Minibinder variants against a bacterial DUF5679 domain-containing protein

A tryptophan stands out at the binding site of this bacterial DUF5679 domain-containing protein, alongside an open strand edge and several acidic side chains.

Target sequence: MAVESLPNFTPMARRHWTSIPAGVRQKLLSNVWCGECRAEVTITEFRGRVDQGDLLLEGKCSECGAEVARVIEAG

Starting 70-residue minibinder: GLPYAVEVYFHAEPNPGRNIAIEAASEAELRRALDLIRRLRRESGLSSEEFAARLQREFADDPDIRVHLN

Predicted structure:
């Protein structure tokens, strides 16, 4: 399957991420807050891990390259 | 803005346009804010609007935390 190409994800984070519908995943990648740009941006070069039961995505702002992160609460 | 930022998506809401963006002065302050948010999310059964208002109040006078609602 195409989703097995998440090399920068821990196993639990990959399971969590792939449980989210693909359309929702795309939106979650494209509306990440960048404090430097003061705007929602696309997260790039991201990695995934579980943080206290939630999915944490960490990566770079598509506009300025600053570190950005997103917590996705477990359902 | 502040150097540490995270956006929280509430999985129980199918429309992800309702996000909370948190900026913090340090990773420790970001962690503190996230812990409070997780606790508040679980304790009260507030609507998304009520929860967002509560978070803005909790951090209104904190110079090390900035909260944005989407």
């Amino acid at each position: 399957m195409a989703v097995e190409s998440l090399p920068n994800f821990t196993p639990m984070a990959r399971r969590h991420w792939t449980s989210i519908p693909a359309g929702v995943r795309q939106k979650l990648l494209s509306n990440v807050w960048c404090g430097e740009c003061r705007a929602e941006v696309t997260i790039t070069e991201f990695r995934g891990r579980v943080d206290q039961g939630d999915l944490l995505l960490e990566g770079k702002c598509s506009e300025c390259g600053a570190e950005v992160a997103r917590v996705i609460e477990a359902g | 803005g502040l150097p540490y930022a995270v956006e929280v998506y509430f999985h129980a809401e199918p429309n992800p346009g309702r996000n909370i963006a948190i900026e913090a002065a340090s990773e420790a302050e970001l962690r503190r804010a996230l812990d409070l948010i997780r606790r508040l999310r679980r304790e009260s059964g507030l609507s998304s609007e009520e929860f967002a208002a509560r978070l803005q109040r909790e951090f209104a006078d904190d110079p090390d935390i900035r909260v944005h609602l989407n």

All structures and binding effects described here are computed, and none has been measured. Target residues are labelled as such, and all others belong to the binder. Each mutant is made from and compared with the best design so far, initially the starting sequence.

1. Q: What does E7W/R41Y/N70E do? A: Computed binding goes down, and the binder cannot be placed reliably. E7 in strand 1 and R41 in helix 1 give up the charges that pair with target R70 and E73, respectively. N70E puts an acid in strand 3 beside target E40. Any of these could contribute.

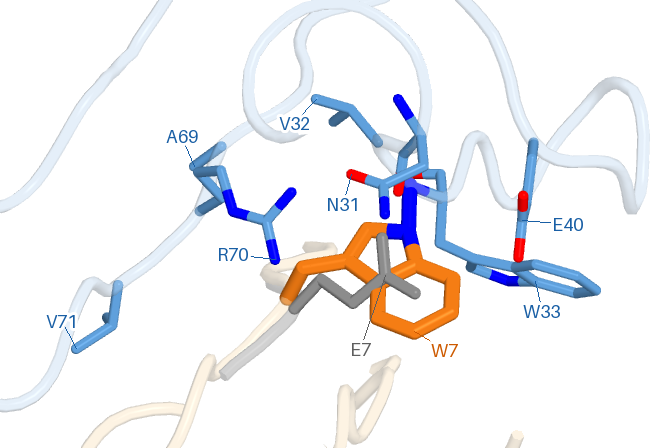
E7W near target W33 and R70, with the old side chain gray, the new one orange and target residues blue. The close-ups each come from a single predicted structure, whose polar contacts are dashed; the text counts only contacts that most of the models share.

2. Q: How does V6D/P16Y fare? A: The modelled interaction gets weaker, with no dependable arrangement. V6 in strand 1 normally rests against target A69, R70 and V71, where a charge is probably costly to bury. Loop residue P16, which touches target K27, may also matter.

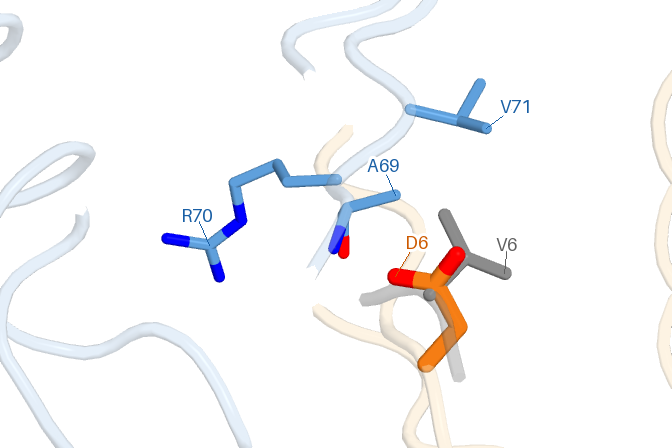
V6D beside target A69, R70 and V71.

3. Q: What follows from V8L/E23P? A: The pair is predicted to be damaging, leaving the binding geometry uncertain. V8 in strand 1 only grazes target V71, whereas E23 hydrogen-bonds to target W33 and pairs with target R38. Proline can do neither and may distort strand 2.

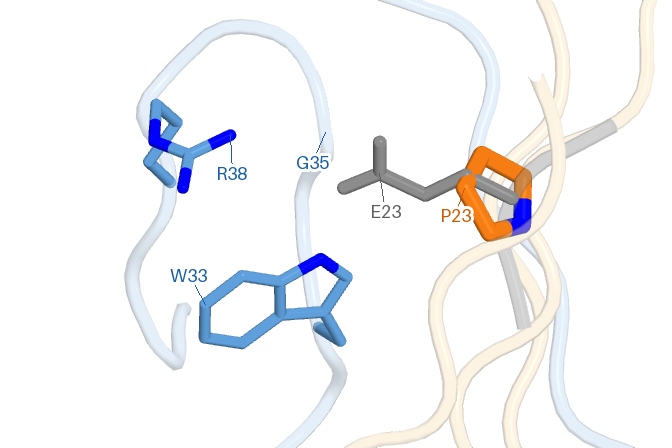
E23P beside target W33 and R38.

4. Q: What about G1N/A5E/A21V/E23A? A: Computed binding goes down, and no clear complex emerges. G1 and A5, near the N-terminus, are peripheral, while A21 and E23 in strand 2 lie against target W33. Losing E23's polar contacts is one possible cause.

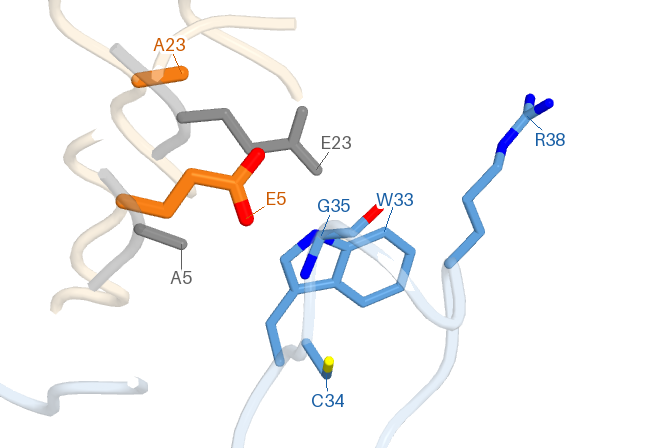
A5E/E23A near target W33, G35 and R38.

5. Q: How does Y9P/R66T compare? A: The modelled interaction weakens, and placement becomes unreliable. Y9 joins strand 1 to target V71 and E73 through backbone hydrogen bonds. Proline lacks the amide hydrogen needed for full pairing, which probably outweighs removing strand 3's R66 from beside the like-charged target R38.

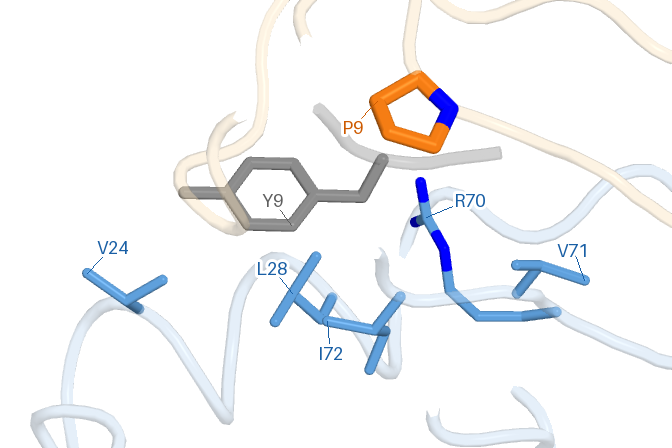
Y9P near target L28, V71 and I72.

6. Q: What happens with V6I/R38L/H68R? A: The set is predicted to be tolerated, without gain, and is not kept. I6 still meets target A69 and V71, and R68 in strand 3 still meets target W33. In helix 1, L38 trades salt bridges with target D51 and D54 for contact with target E73, suggesting those bridges are replaceable.

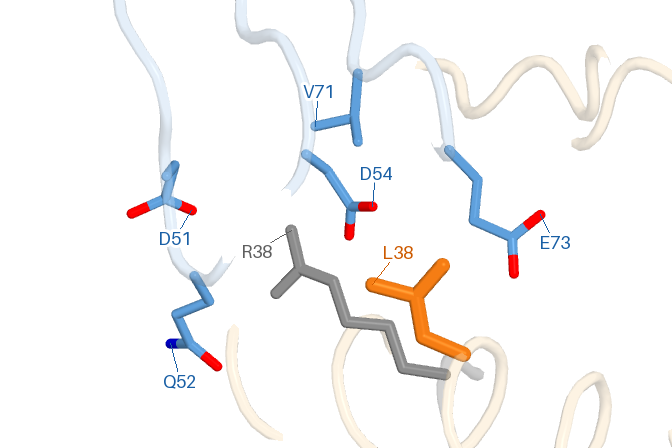
Binder R38L near target D51, D54 and E73.

7. Q: What does A5R/V8R/N19L/R31N do? A: Computed binding falls, with no trustworthy placement. Strand 2 gives up N19, which hydrogen-bonds to target R70, and helix 1 gives up R31, which pairs with target D51. The new arginines may also crowd strand 1.

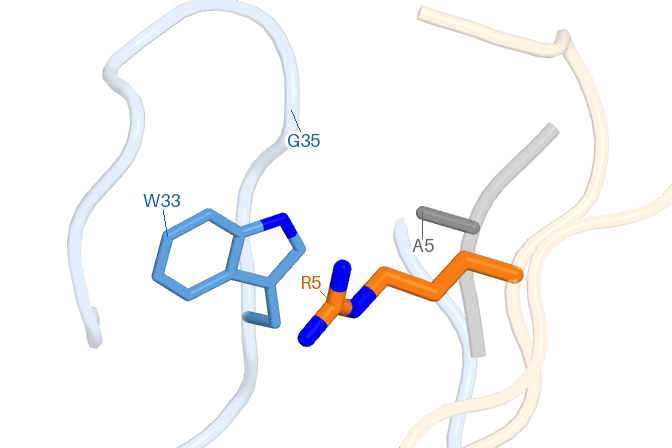
A5R near target W33 and G35.

8. Q: How does Y9A/F10N/F51R fare? A: Computed binding goes up, and these mutations carry forward. A9 keeps strand 1's backbone pairing despite losing contact with target L28 and I72, while N10 only brushes target E73. R51 in helix 2 gains a salt bridge to that glutamate, and V8 and H11 gain packing. Together these may outweigh the lost aromatic contacts.

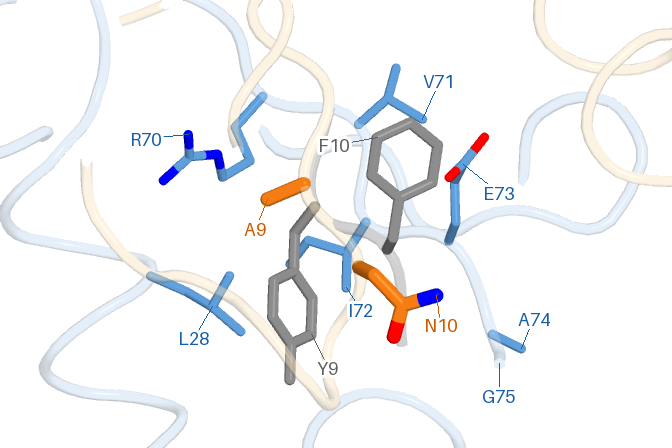
Y9A/F10N near target L28, I72 and E73.

9. Q: What follows from V6A/E7L/R41Y? A: The modelled interaction gets much weaker, and its geometry is unresolved. Alanine offers less packing surface than V6, leucine cannot replace E7's salt bridge to target R70, and tyrosine lacks R41's charge for target D54 and E73. Their separate costs are unknown.

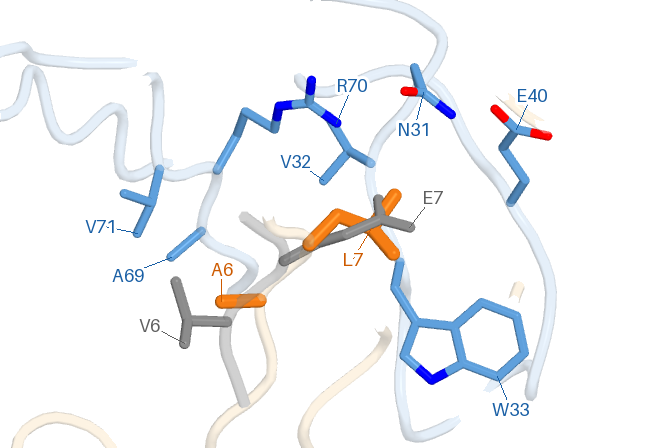
V6A/E7L near target W33, R70 and V71.

10. Q: What about H11L/N15D? A: Computed binding rises sharply, and both loop mutations are kept. Like histidine, L11 nestles against target I20, I72 and A74, but it probably suits this nonpolar patch better. D15 makes no lasting contact. Elsewhere, N10 and N70 gain hydrogen bonds to target E73 and E40, respectively.

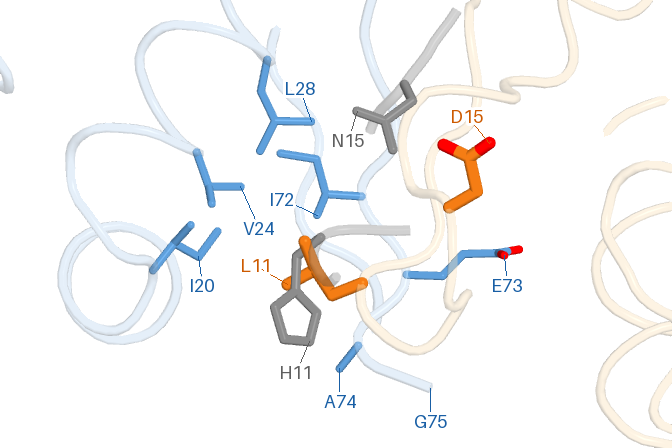
H11L/N15D with target I20, I72 and A74.

11. Q: How does P3K/N70Q compare? A: It is predicted to be very damaging. Loop position 3 loses a glancing contact with target E36. At the end of strand 3, Q70 stays against target W33 and E40 but loses the hydrogen bond to the latter. These small changes do not explain so large a drop.

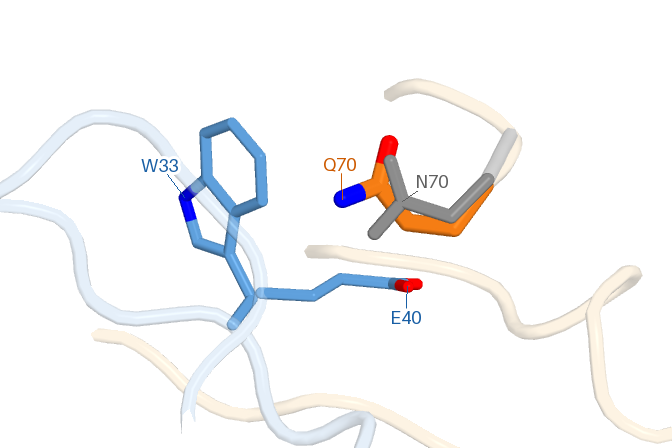
N70Q beside target W33 and E40.

12. Q: What happens with A9V/L11M/L34K? A: Computed binding drops steeply. V9 adds packing along the target strand, but M11 loses target I20 and A74. K34 brings a charge from helix 1 near nonpolar target L56 and V71. Either of these last changes could outweigh the added packing.

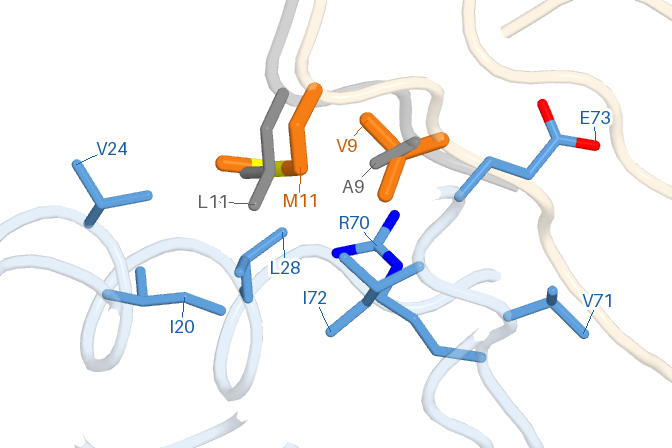
A9V/L11M near target I20, R70 and I72.

13. Q: What does D15N/A21V/R41H/N70Q do? A: The set is predicted to be advantageous and carries forward. V21 in strand 2 offers target W33 more nonpolar surface, and E23 gains a salt bridge to target R38, both plausible contributors. H41 keeps a hydrogen bond to the backbone of target G75, and N15 stays clear. Q70 again loses its hydrogen bond, so that loss need not prevent improvement.

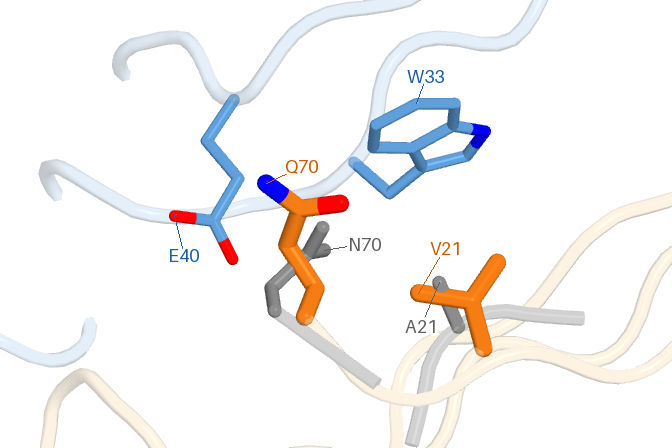
A21V/N70Q beside target W33 and E40.

14. Q: How does R18G/I37N/H41R fare? A: Computed binding is essentially unchanged, and the mutant is set aside. Loop position 18 stays off the target. In helix 1, N37 hydrogen-bonds to target E73, and R41 forms salt bridges with target D54 and E73. Reduced packing by L11 and binder R38 may offset these gains.

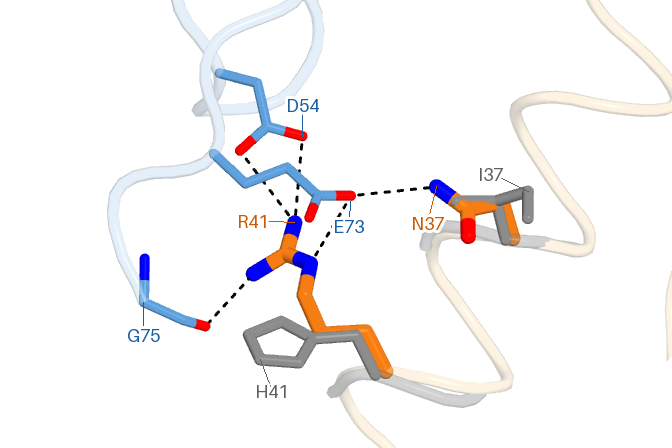
I37N/H41R near target D54, E73 and G75.

15. Q: What follows from E7W/N19E/R42K/R51M? A: The modelled interaction becomes far weaker. W7 lies against target W33, E40 and R70, but positions 7 and 9 lose their backbone pairing, probably a major cost. Helix positions 42 and 51 also lose salt bridges to target D54 and E73, respectively. E19's new bridge to target R70 does not compensate.

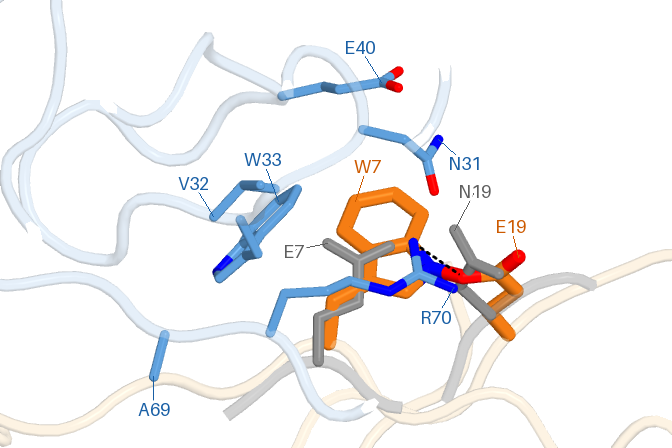
E7W/N19E near target W33, E40 and R70.

16. Q: What about N19S/H41S/R51K? A: Computed binding goes down. S19 in strand 2 hydrogen-bonds to target R70. In the helices, S41 switches its hydrogen bond from target G75 to target E73, and K51 keeps the salt bridge there. Binder R38 loses some packing against target D54, but the contacts offer no clear explanation.

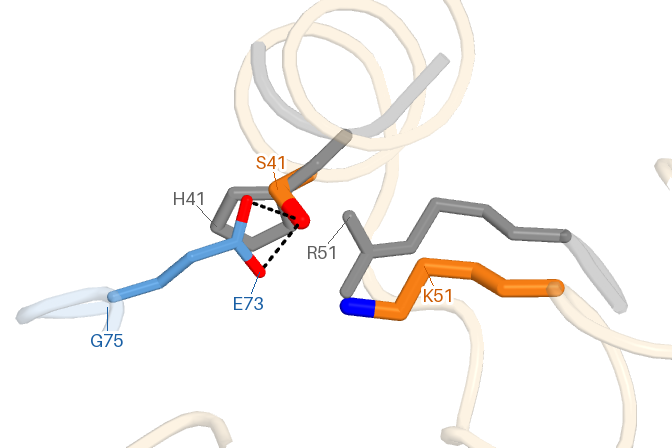
H41S/R51K near target E73 and G75.

17. Q: How does A9G/N10D/P16V/N19Q compare? A: The combination is predicted to be severely damaging. G9 keeps its backbone bonds but may loosen strand 1, while D10 loses the hydrogen bond to target E73 and may repel it. Loop residue V16 only skims the target, and Q19's new hydrogen bond to target R70 brings no rescue.

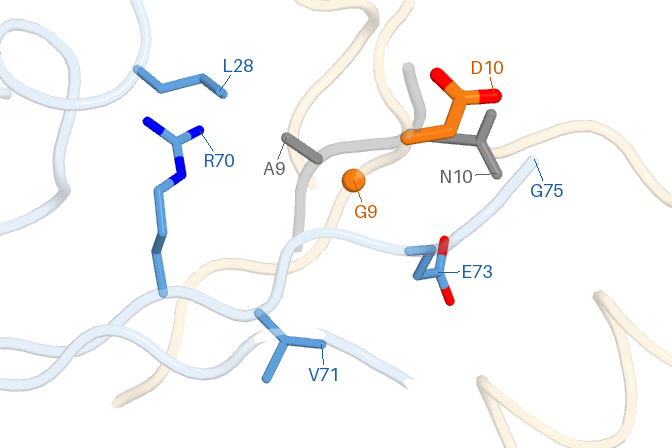
A9G/N10D near target V71 and E73.

18. Q: What happens with E7S/V8I? A: The modelled interaction gets weaker. In strand 1, I8 keeps valine's contacts and S7 keeps the backbone pairing. Serine, however, loses the salt bridge to target R70 and the packing against target W33 and R70, suggesting that glutamate's length and charge matter.

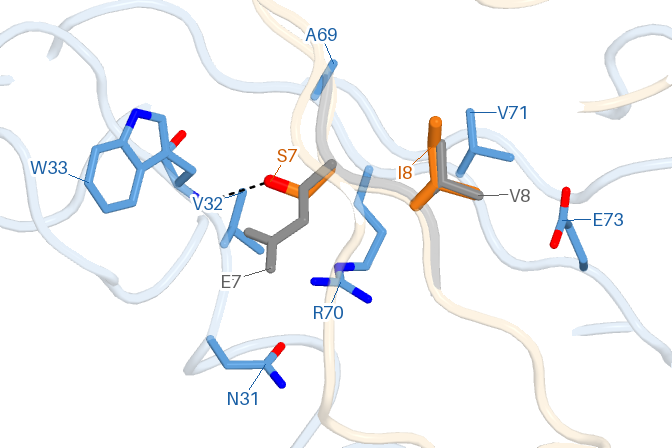
E7S/V8I near target W33, R70 and V71.

The best design overall is mutant 13, with computed binding far above that of the start. It carries Y9A/F10N/H11L/A21V/R41H/F51R/N70Q, position 15 having returned to asparagine.

Final sequence: GLPYAVEVANLAEPNPGRNIVIEAASEAELRRALDLIRRLHRESGLSSEERAARLQREFADDPDIRVHLQ

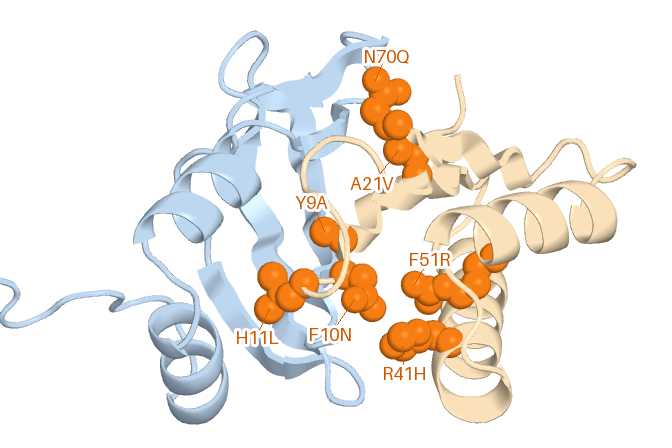
The whole final complex, with the target pale blue, the binder pale orange and side chains that differ from the start as orange spheres.

The predictions favor a binder whose residues 6 to 11 run along target A69 to E73, held by backbone hydrogen bonds. The preferred side chains are valine or isoleucine at 6, glutamate at 7 for target R70, alanine at 9, asparagine at 10 for target E73, and leucine at 11 for target I20, I72 and A74. Around this strand, V21, H68 and Q70 cover target W33, and E23 pairs with target R38. Binder arginines at 38, 42 and 51 meet the acidic patch of target D51, D54 and E73, although more salt bridges do not always raise computed binding.

The predictions disfavor replacing E7, proline or glycine at 9, proline or alanine at 23, acid at 10, and charges at 6, 8 or 34, near target V71. Because every mutant combines several mutations, these single-position preferences remain inferences.